User: A proline in a loop near the C-terminus of phosphohistidine phosphatase SixA, from Oceanospirillales, marks the site for this 66-residue minibinder.

Target: MLTDAMPKLVIVRHGQANPGADHDAERTLTATGEQEARLAGEWLAGRLHAPRIYSSPYRRAFQTAGLIATELQAEVQTMPWLTPDIAPNLVADQIINANSDLILVSHQPLVGRIESLMVDAQDLGQMWATAECRILEADLFAPGCMQLLSSWYPRH

Starting binder: NVNLAELSGEERAEVLARRAPKAFMEGWLKRIEEMLEEALSEGSSEEVIQKIRRTMERTIEILKNL

Folding the sequences together gives this model.
């Protein structure tokens, strides 16, 4: 019995993506974006306990989640409430019952809006780097109740 | 004022978050209170009950400052 560890919520913006797809949802990661995702996974390794990974179904987010999952030996599930156009309040509603570590892989601006809602109870956003990770912690994943524990972004 | 009755649940939540942050957080307090009631009725562990109570207390504190 070492600690009363609280569950962690990780929010990740997808890695750098190619601009040139007929449909935005089909845009894939660049080689740089793939490396960013692998480094994010390496940084997350050892910081979480048996995490679940939820991803936007958009190709670039799902690729990012898959590369992180490889580093963590975790499973990925896509969720329609992680696409760029989703209201962050819907995300909060989906995750408040989580009782284990959780990784959300999504897009700008939603990642910043989720963080601001969960930490500050305000639906505001900041700019995130591609593949940026932020780890939040609380007893429950409720608006205004979480604290930023640590963050990471790729250096180029 | 926006006619809230004509909005979907998600549209209503977004309008409340922007225009009425106190009412928005009161909605979340109610949701957390319902979670506590459910946990008690299901015989959840004391650890789970206390996590919900601490979260409810934090939400009440947020409301006092809005």

How do they meet?

Model: That proline is the target's Pro143. The binder's first helix covers it, along with target Ile96 and Leu117, while the second follows the target loop from Asp139 to Cys145. All structures and outcomes here are predictions about the interface, untested by experiment. Each variant is made from the best design so far, the baseline, and compared with it.

User: What does W28M do in the binder?

Model: Trp28, in the first helix, hydrogen-bonds to target Asn89 and rests against Ala92, Asp93, Ile96 and Pro143. With the swap, the modelled interaction gets much weaker. No reliable bound arrangement emerges, suggesting that this design depends on the broad ring.

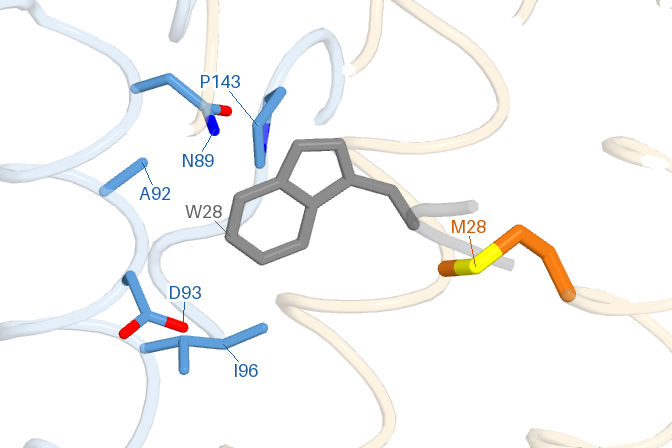
W28M overlaid on the earlier pose near target Asn89, Ile96 and Pro143, with the old side chain gray, the new one orange and target residues blue. These views use one predicted model apiece and draw its polar contacts as dashes; the text goes by what most predictions agree on, which may be fewer bonds.

User: What about N3D with K51R?

Model: Binder Asn3, in a loop, has no lasting contact, and Lys51, in the second helix, touches target Asp139. This variant is superior by the score and becomes the baseline. Asp3 stays unengaged, while Arg51 keeps Asp139 and hydrogen-bonds to the target's Ala5 backbone. That bond may explain the gain, though the swaps are not tested separately.

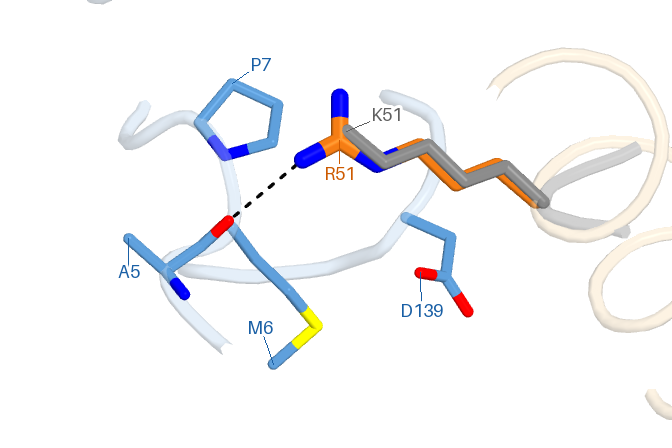
K51R beside target Ala5, Met6, Pro7 and Asp139.

User: And W28M on this baseline?

Model: Trp28 has the same target partners, including its bond to Asn89. Again the modelled interaction gets far weaker, and the binder cannot be placed reliably. The two adopted swaps apparently cannot make up for the ring.

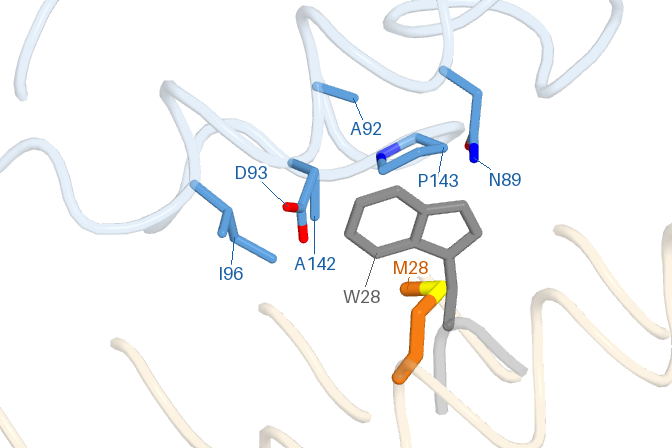
W28M overlaid on the earlier pose among target Asn89, Ile96, Ala142 and Pro143.

User: How do E47L and T55W fare together?

Model: In the second helix, Glu47 has no regular partner, while Thr55 sits against target Leu140 and Cys145. The pair is far inferior by the score and yields no dependable complex. Tryptophan may be too bulky beside that loop, but either swap could contribute.

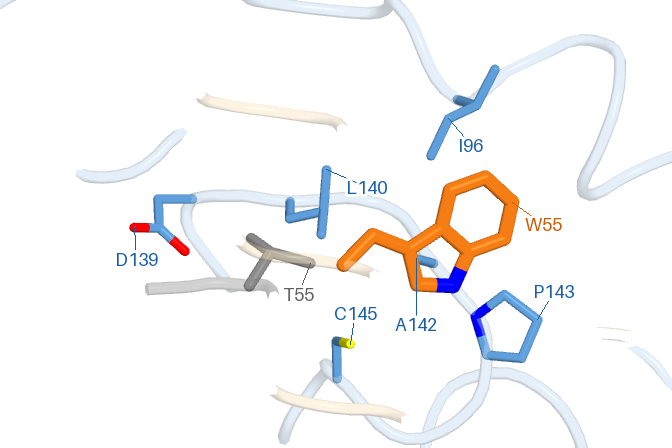
T55W near target Asp139, Leu140 and Cys145.

User: What happens with M35S?

Model: Met35, in the first helix, lies against target Ile96 and Leu140. The modelled interaction gets weaker, so methionine stays. Ser35 hydrogen-bonds to target Asn97, and binder Glu10 and Glu47 pick up target Ala87 and Asp4, respectively. These additions probably fail to repay the lost hydrophobic packing.

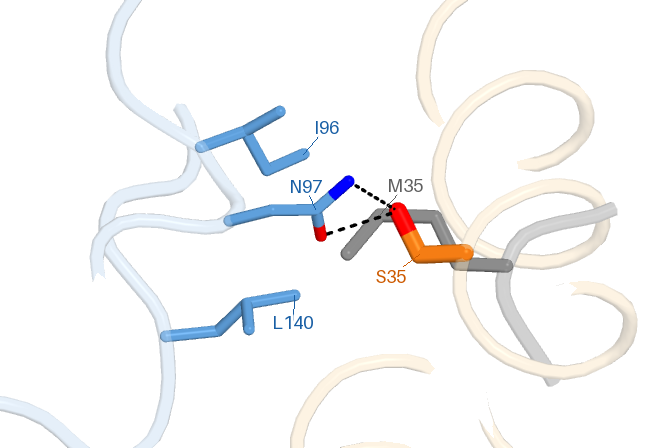
M35S beside target Ile96, Asn97 and Leu140.

User: And P21M?

Model: Pro21, in the first helix, makes no consistent contact. Here the modelled interaction gets stronger, and the swap joins the baseline. Met21 reaches target Leu117, Ala121 and Gln122, so its long, flexible side chain likely extends the hydrophobic interface. Binder Phe24 also gains target Pro143, and binder Met35 gains target Leu2. Meanwhile, Trp28 leaves target Asn89 and Asp93 and meets Ala142.

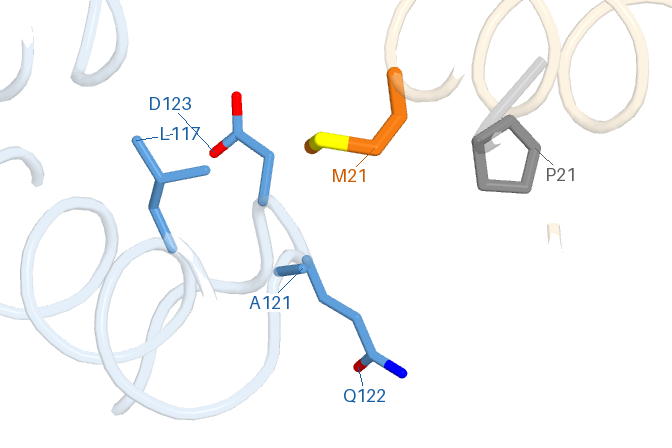
P21M beside target Leu117, Ala121, Gln122 and Asp123.

User: What does E10P do?

Model: Glu10, in the first helix, touches target Leu90 in the starting design but has no stable partner now. The variant is about level by the score and is not kept. Pro10 is also unengaged, which may be why.

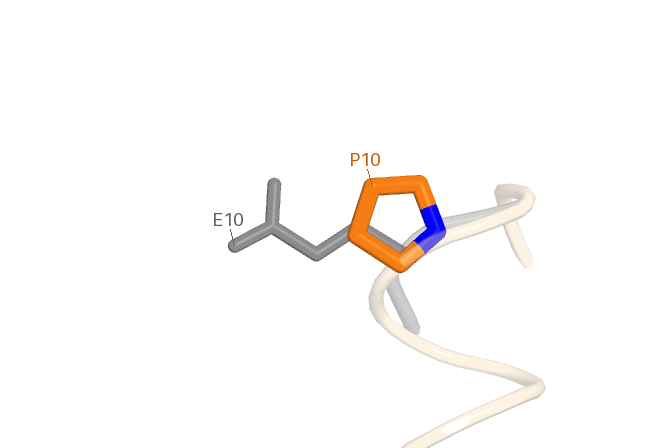
E10P, with no target residue near enough to draw.

User: How about R58M?

Model: Arg58, in the second helix, hydrogen-bonds to the target's Gly144 backbone and touches Cys145. The modelled interaction is essentially unchanged, and arginine stays. Met58 keeps Cys145 without the bond, and binder Ile62 loses target Ala121. Packing alone seems sufficient at position 58.

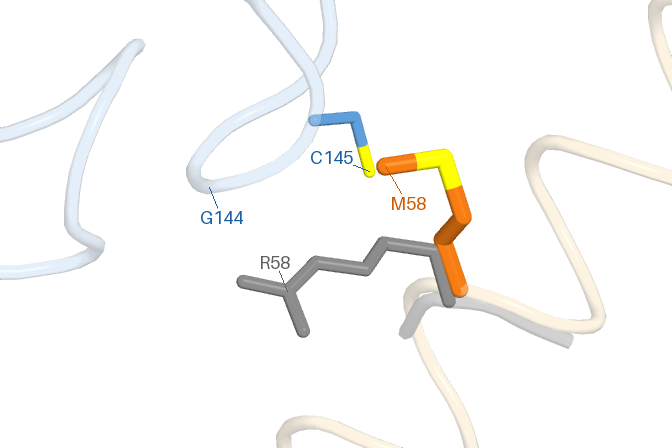
R58M beside target Gly144 and Cys145.

User: What comes of E47D with T55K?

Model: Glu47 now touches target Asp4, and Thr55 still meets Leu140 and Cys145. By the score this variant is far inferior, with no trustworthy placement on the target. Lysine may force a long, charged side chain into a snug, nonpolar spot, although E47D could share the blame.

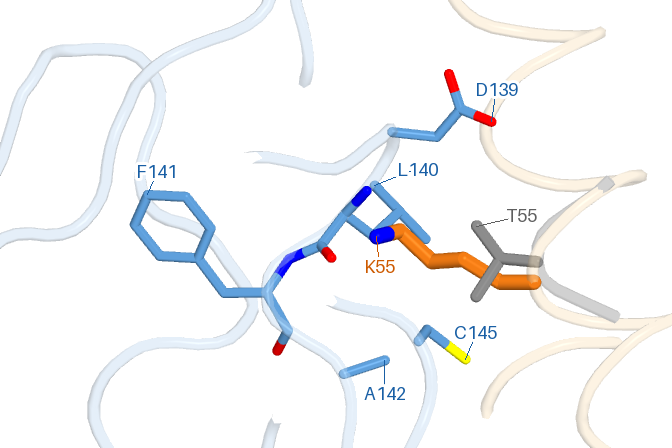
T55K overlaid on the earlier pose near target Asp139, Leu140 and Cys145.

User: And M21V with E47L?

Model: Met21 spans target Leu117, Ala121 and Gln122, while Glu47 lies against Asp4. The modelled interaction gets weaker, so neither swap is kept. Val21 only grazes Ala121, Leu47 retains Asp4, and binder Trp28 returns to target Asn89 and Asp93, leaving Ala142. Valine's shorter reach is a plausible cause, though it is not isolated.

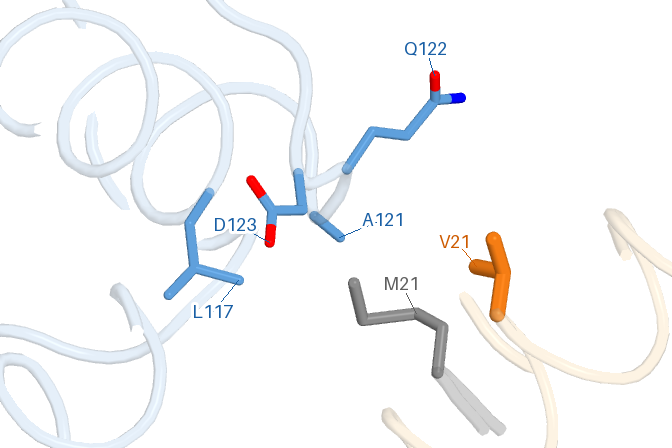
M21V near target Leu117, Ala121 and Gln122.

User: What about S8N with V48I?

Model: Binder Ser8 is a loop residue without a regular partner, and Val48, in the second helix, touches target Leu2 and Thr3. The result is comparable by the score, and the baseline stands. Asn8 remains free and Ile48 just brushes target Met1, suggesting some latitude in this packing.

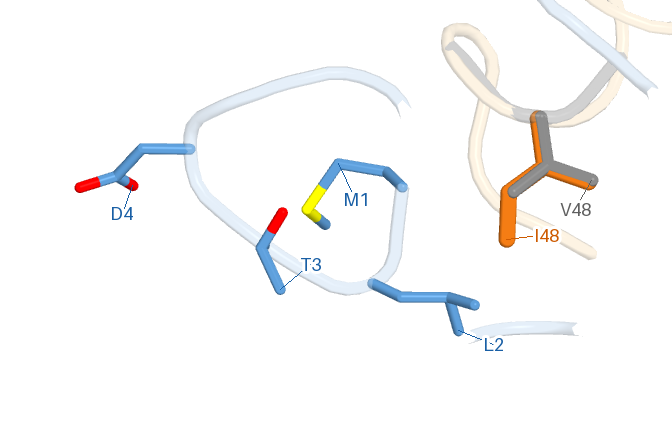
V48I near target Met1, Leu2, Thr3 and Asp4.

User: How does M25G fare?

Model: Met25, in the first helix, covers target Pro143. The variant is inferior by the score and is dropped. Gly25 holds no contact, binder Trp28 loses target Ala92 and Ile96, and binder Met35 loses target Leu2. Glycine removes a hydrophobic side chain and may also loosen the helix.

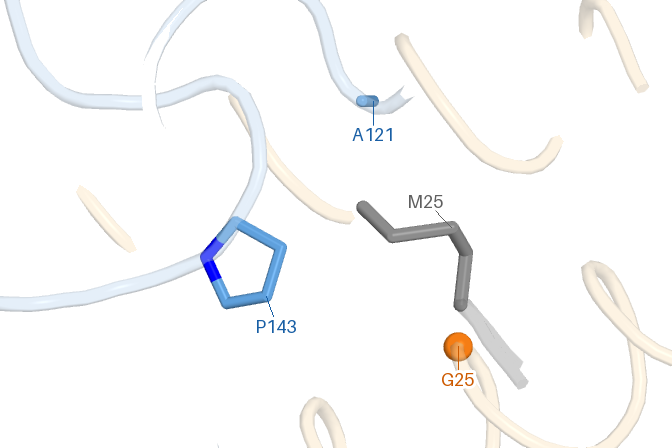
M25G near target Ala121 and Pro143.

User: What does R51H do?

Model: Arg51 now hydrogen-bonds to the backbones of target Thr3, Ala5 and Asp139, and leans on Met6 and Asp139. The modelled interaction gets much weaker. His51 keeps only the Asp139 packing, while binder Met35 and Val48 lose target Leu2 and Thr3, respectively. Histidine probably lacks the reach and hydrogen-bond donors to bridge the target's N-terminus and the Asp139 loop.

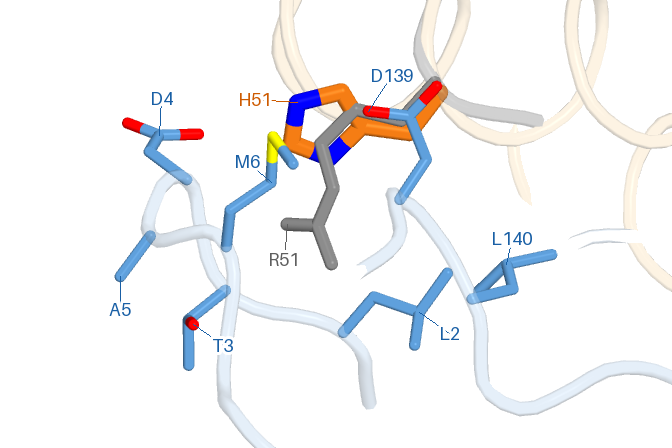
R51H among target Thr3, Ala5, Met6 and Asp139.

User: And W28M on the present baseline?

Model: Trp28 now contacts target Ala92, Ile96, Ala142 and Pro143, with no bond to Asn89. This time the modelled interaction gets stronger, making this variant the baseline. Met28 keeps Ile96 and Pro143, and binder Ile32 gains Ile96, though binder Met35 and Arg51 lose target Leu2 and Met6.

Only P21M distinguishes this from the previous W28M variant. Met21 plausibly supplies enough anchoring to make the ring dispensable, letting a slimmer side chain settle around Ile96.

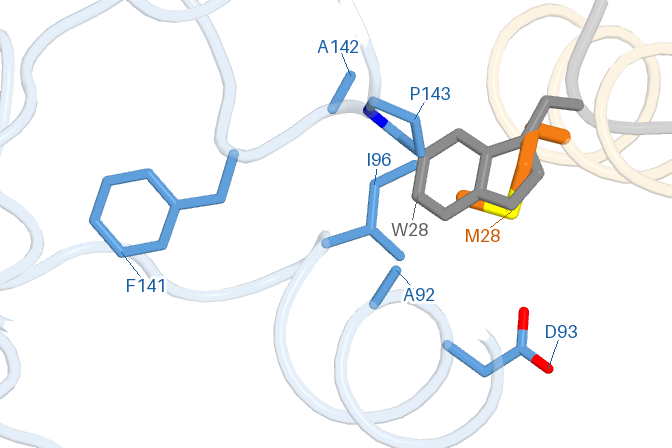
W28M among target Ala92, Ile96, Ala142 and Pro143.

User: What about T55M alone?

Model: Thr55 now touches just target Leu140. The variant is far inferior by the score, although Met55 reaches Asp139, Leu140 and Cys145. Among other shifts, binder Ile32 trades target Ile96 for Leu140, Met21 loses target Gln122, and Glu47 sits close to the like-charged target Asp4. Extra bulk may push the binder out of position, which would also fit the tryptophan and lysine variants.

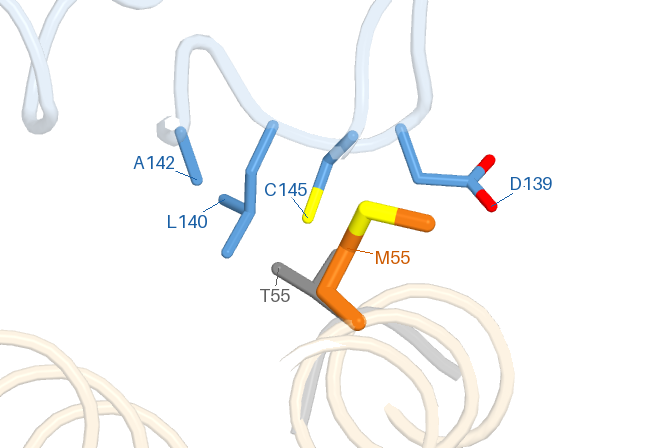
T55M beside target Asp139, Leu140, Ala142 and Cys145.

User: How does S45Y do?

Model: Ser45, in the loop between the binder's helices, hydrogen-bonds to target Asp4. The modelled interaction gets far weaker, with no convincing bound structure. Tyrosine also has a hydroxyl, but its ring probably cannot fit where serine makes that bond.

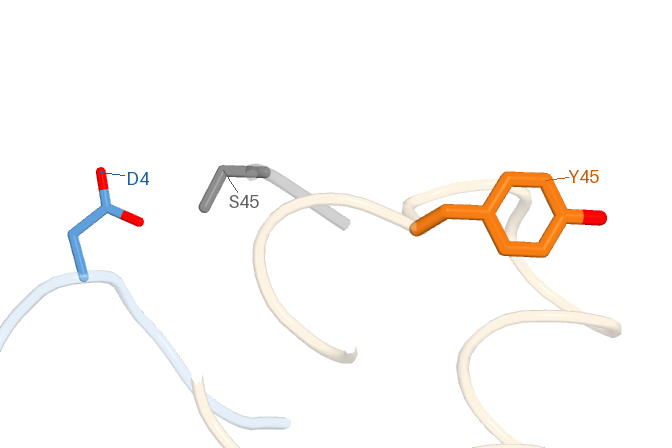
S45Y overlaid on the earlier pose beside target Asp4.

User: And E42L?

Model: Glu42, at the end of the first helix, touches target Met1. By the score little changes, and the baseline stays. Leu42 has no lasting partner, so the Met1 contact appears expendable.

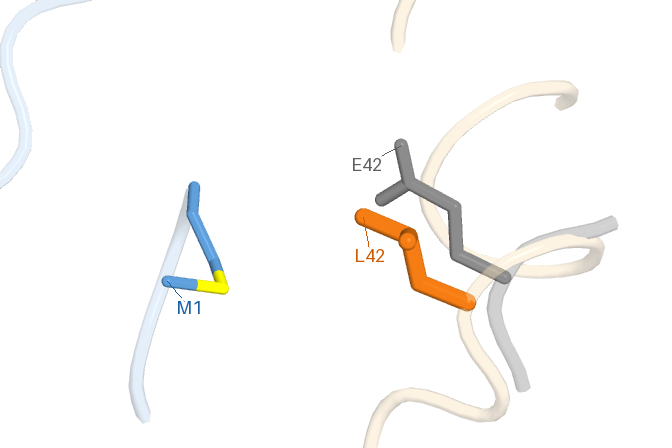
E42L near target Met1.

User: What does V48I do alone?

Model: Val48 rests against target Leu2 and Thr3. The modelled interaction holds about steady, so valine remains. Ile48 keeps only Thr3, binder Arg51 gains a salt bridge to target Asp139, and binder Glu47 loses target Asp4. These changes may offset each other.

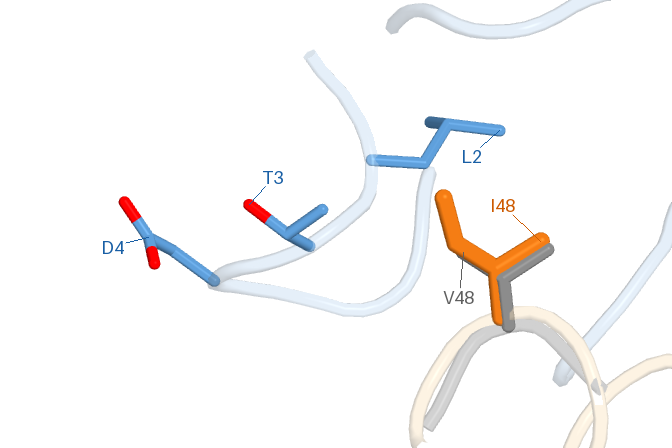
V48I beside target Leu2, Thr3 and Asp4.

User: Which design is best overall?

Model: The one carrying N3D, P21M, W28M and K51R. It is far superior to the start by the score, and its interface is predicted with confidence.

Final binder: NVDLAELSGEERAEVLARRAMKAFMEGMLKRIEEMLEEALSEGSSEEVIQRIRRTMERTIEILKNL

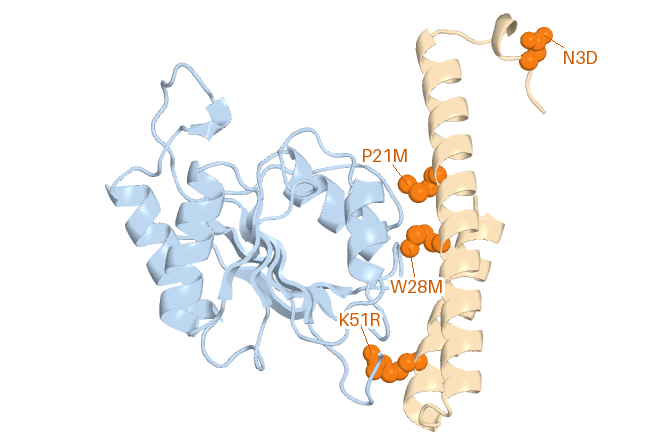
The final complex, with the target pale blue, the binder pale orange and side chains that differ from the start as orange spheres.

User: What does this target want from a binder?

Model: The predictions favor a hydrophobic first helix over target Ile96, Leu117 and Pro143. Methionines at binder positions 21, 25 and 35 provide reach, alongside Phe24 and Ile32. Position 28 favors methionine once Met21 is present, and tryptophan before that.

Among polar contacts, they favor arginine at binder position 51, linking the backbones of target Thr3, Ala5 and Asp139, and a small hydrogen-bonding residue at 45, facing target Asp4. Binder Arg31 and Arg54 form salt bridges with target Asp93 and Asp139, though no variant tests them. Positions 8, 10, 42, 48 and 58 tolerate the swaps tried.

The predictions argue against short side chains at binder positions 21, 25, 35 and 51, and against bulk at 45 or at 55, where a compact threonine sits against target Leu140.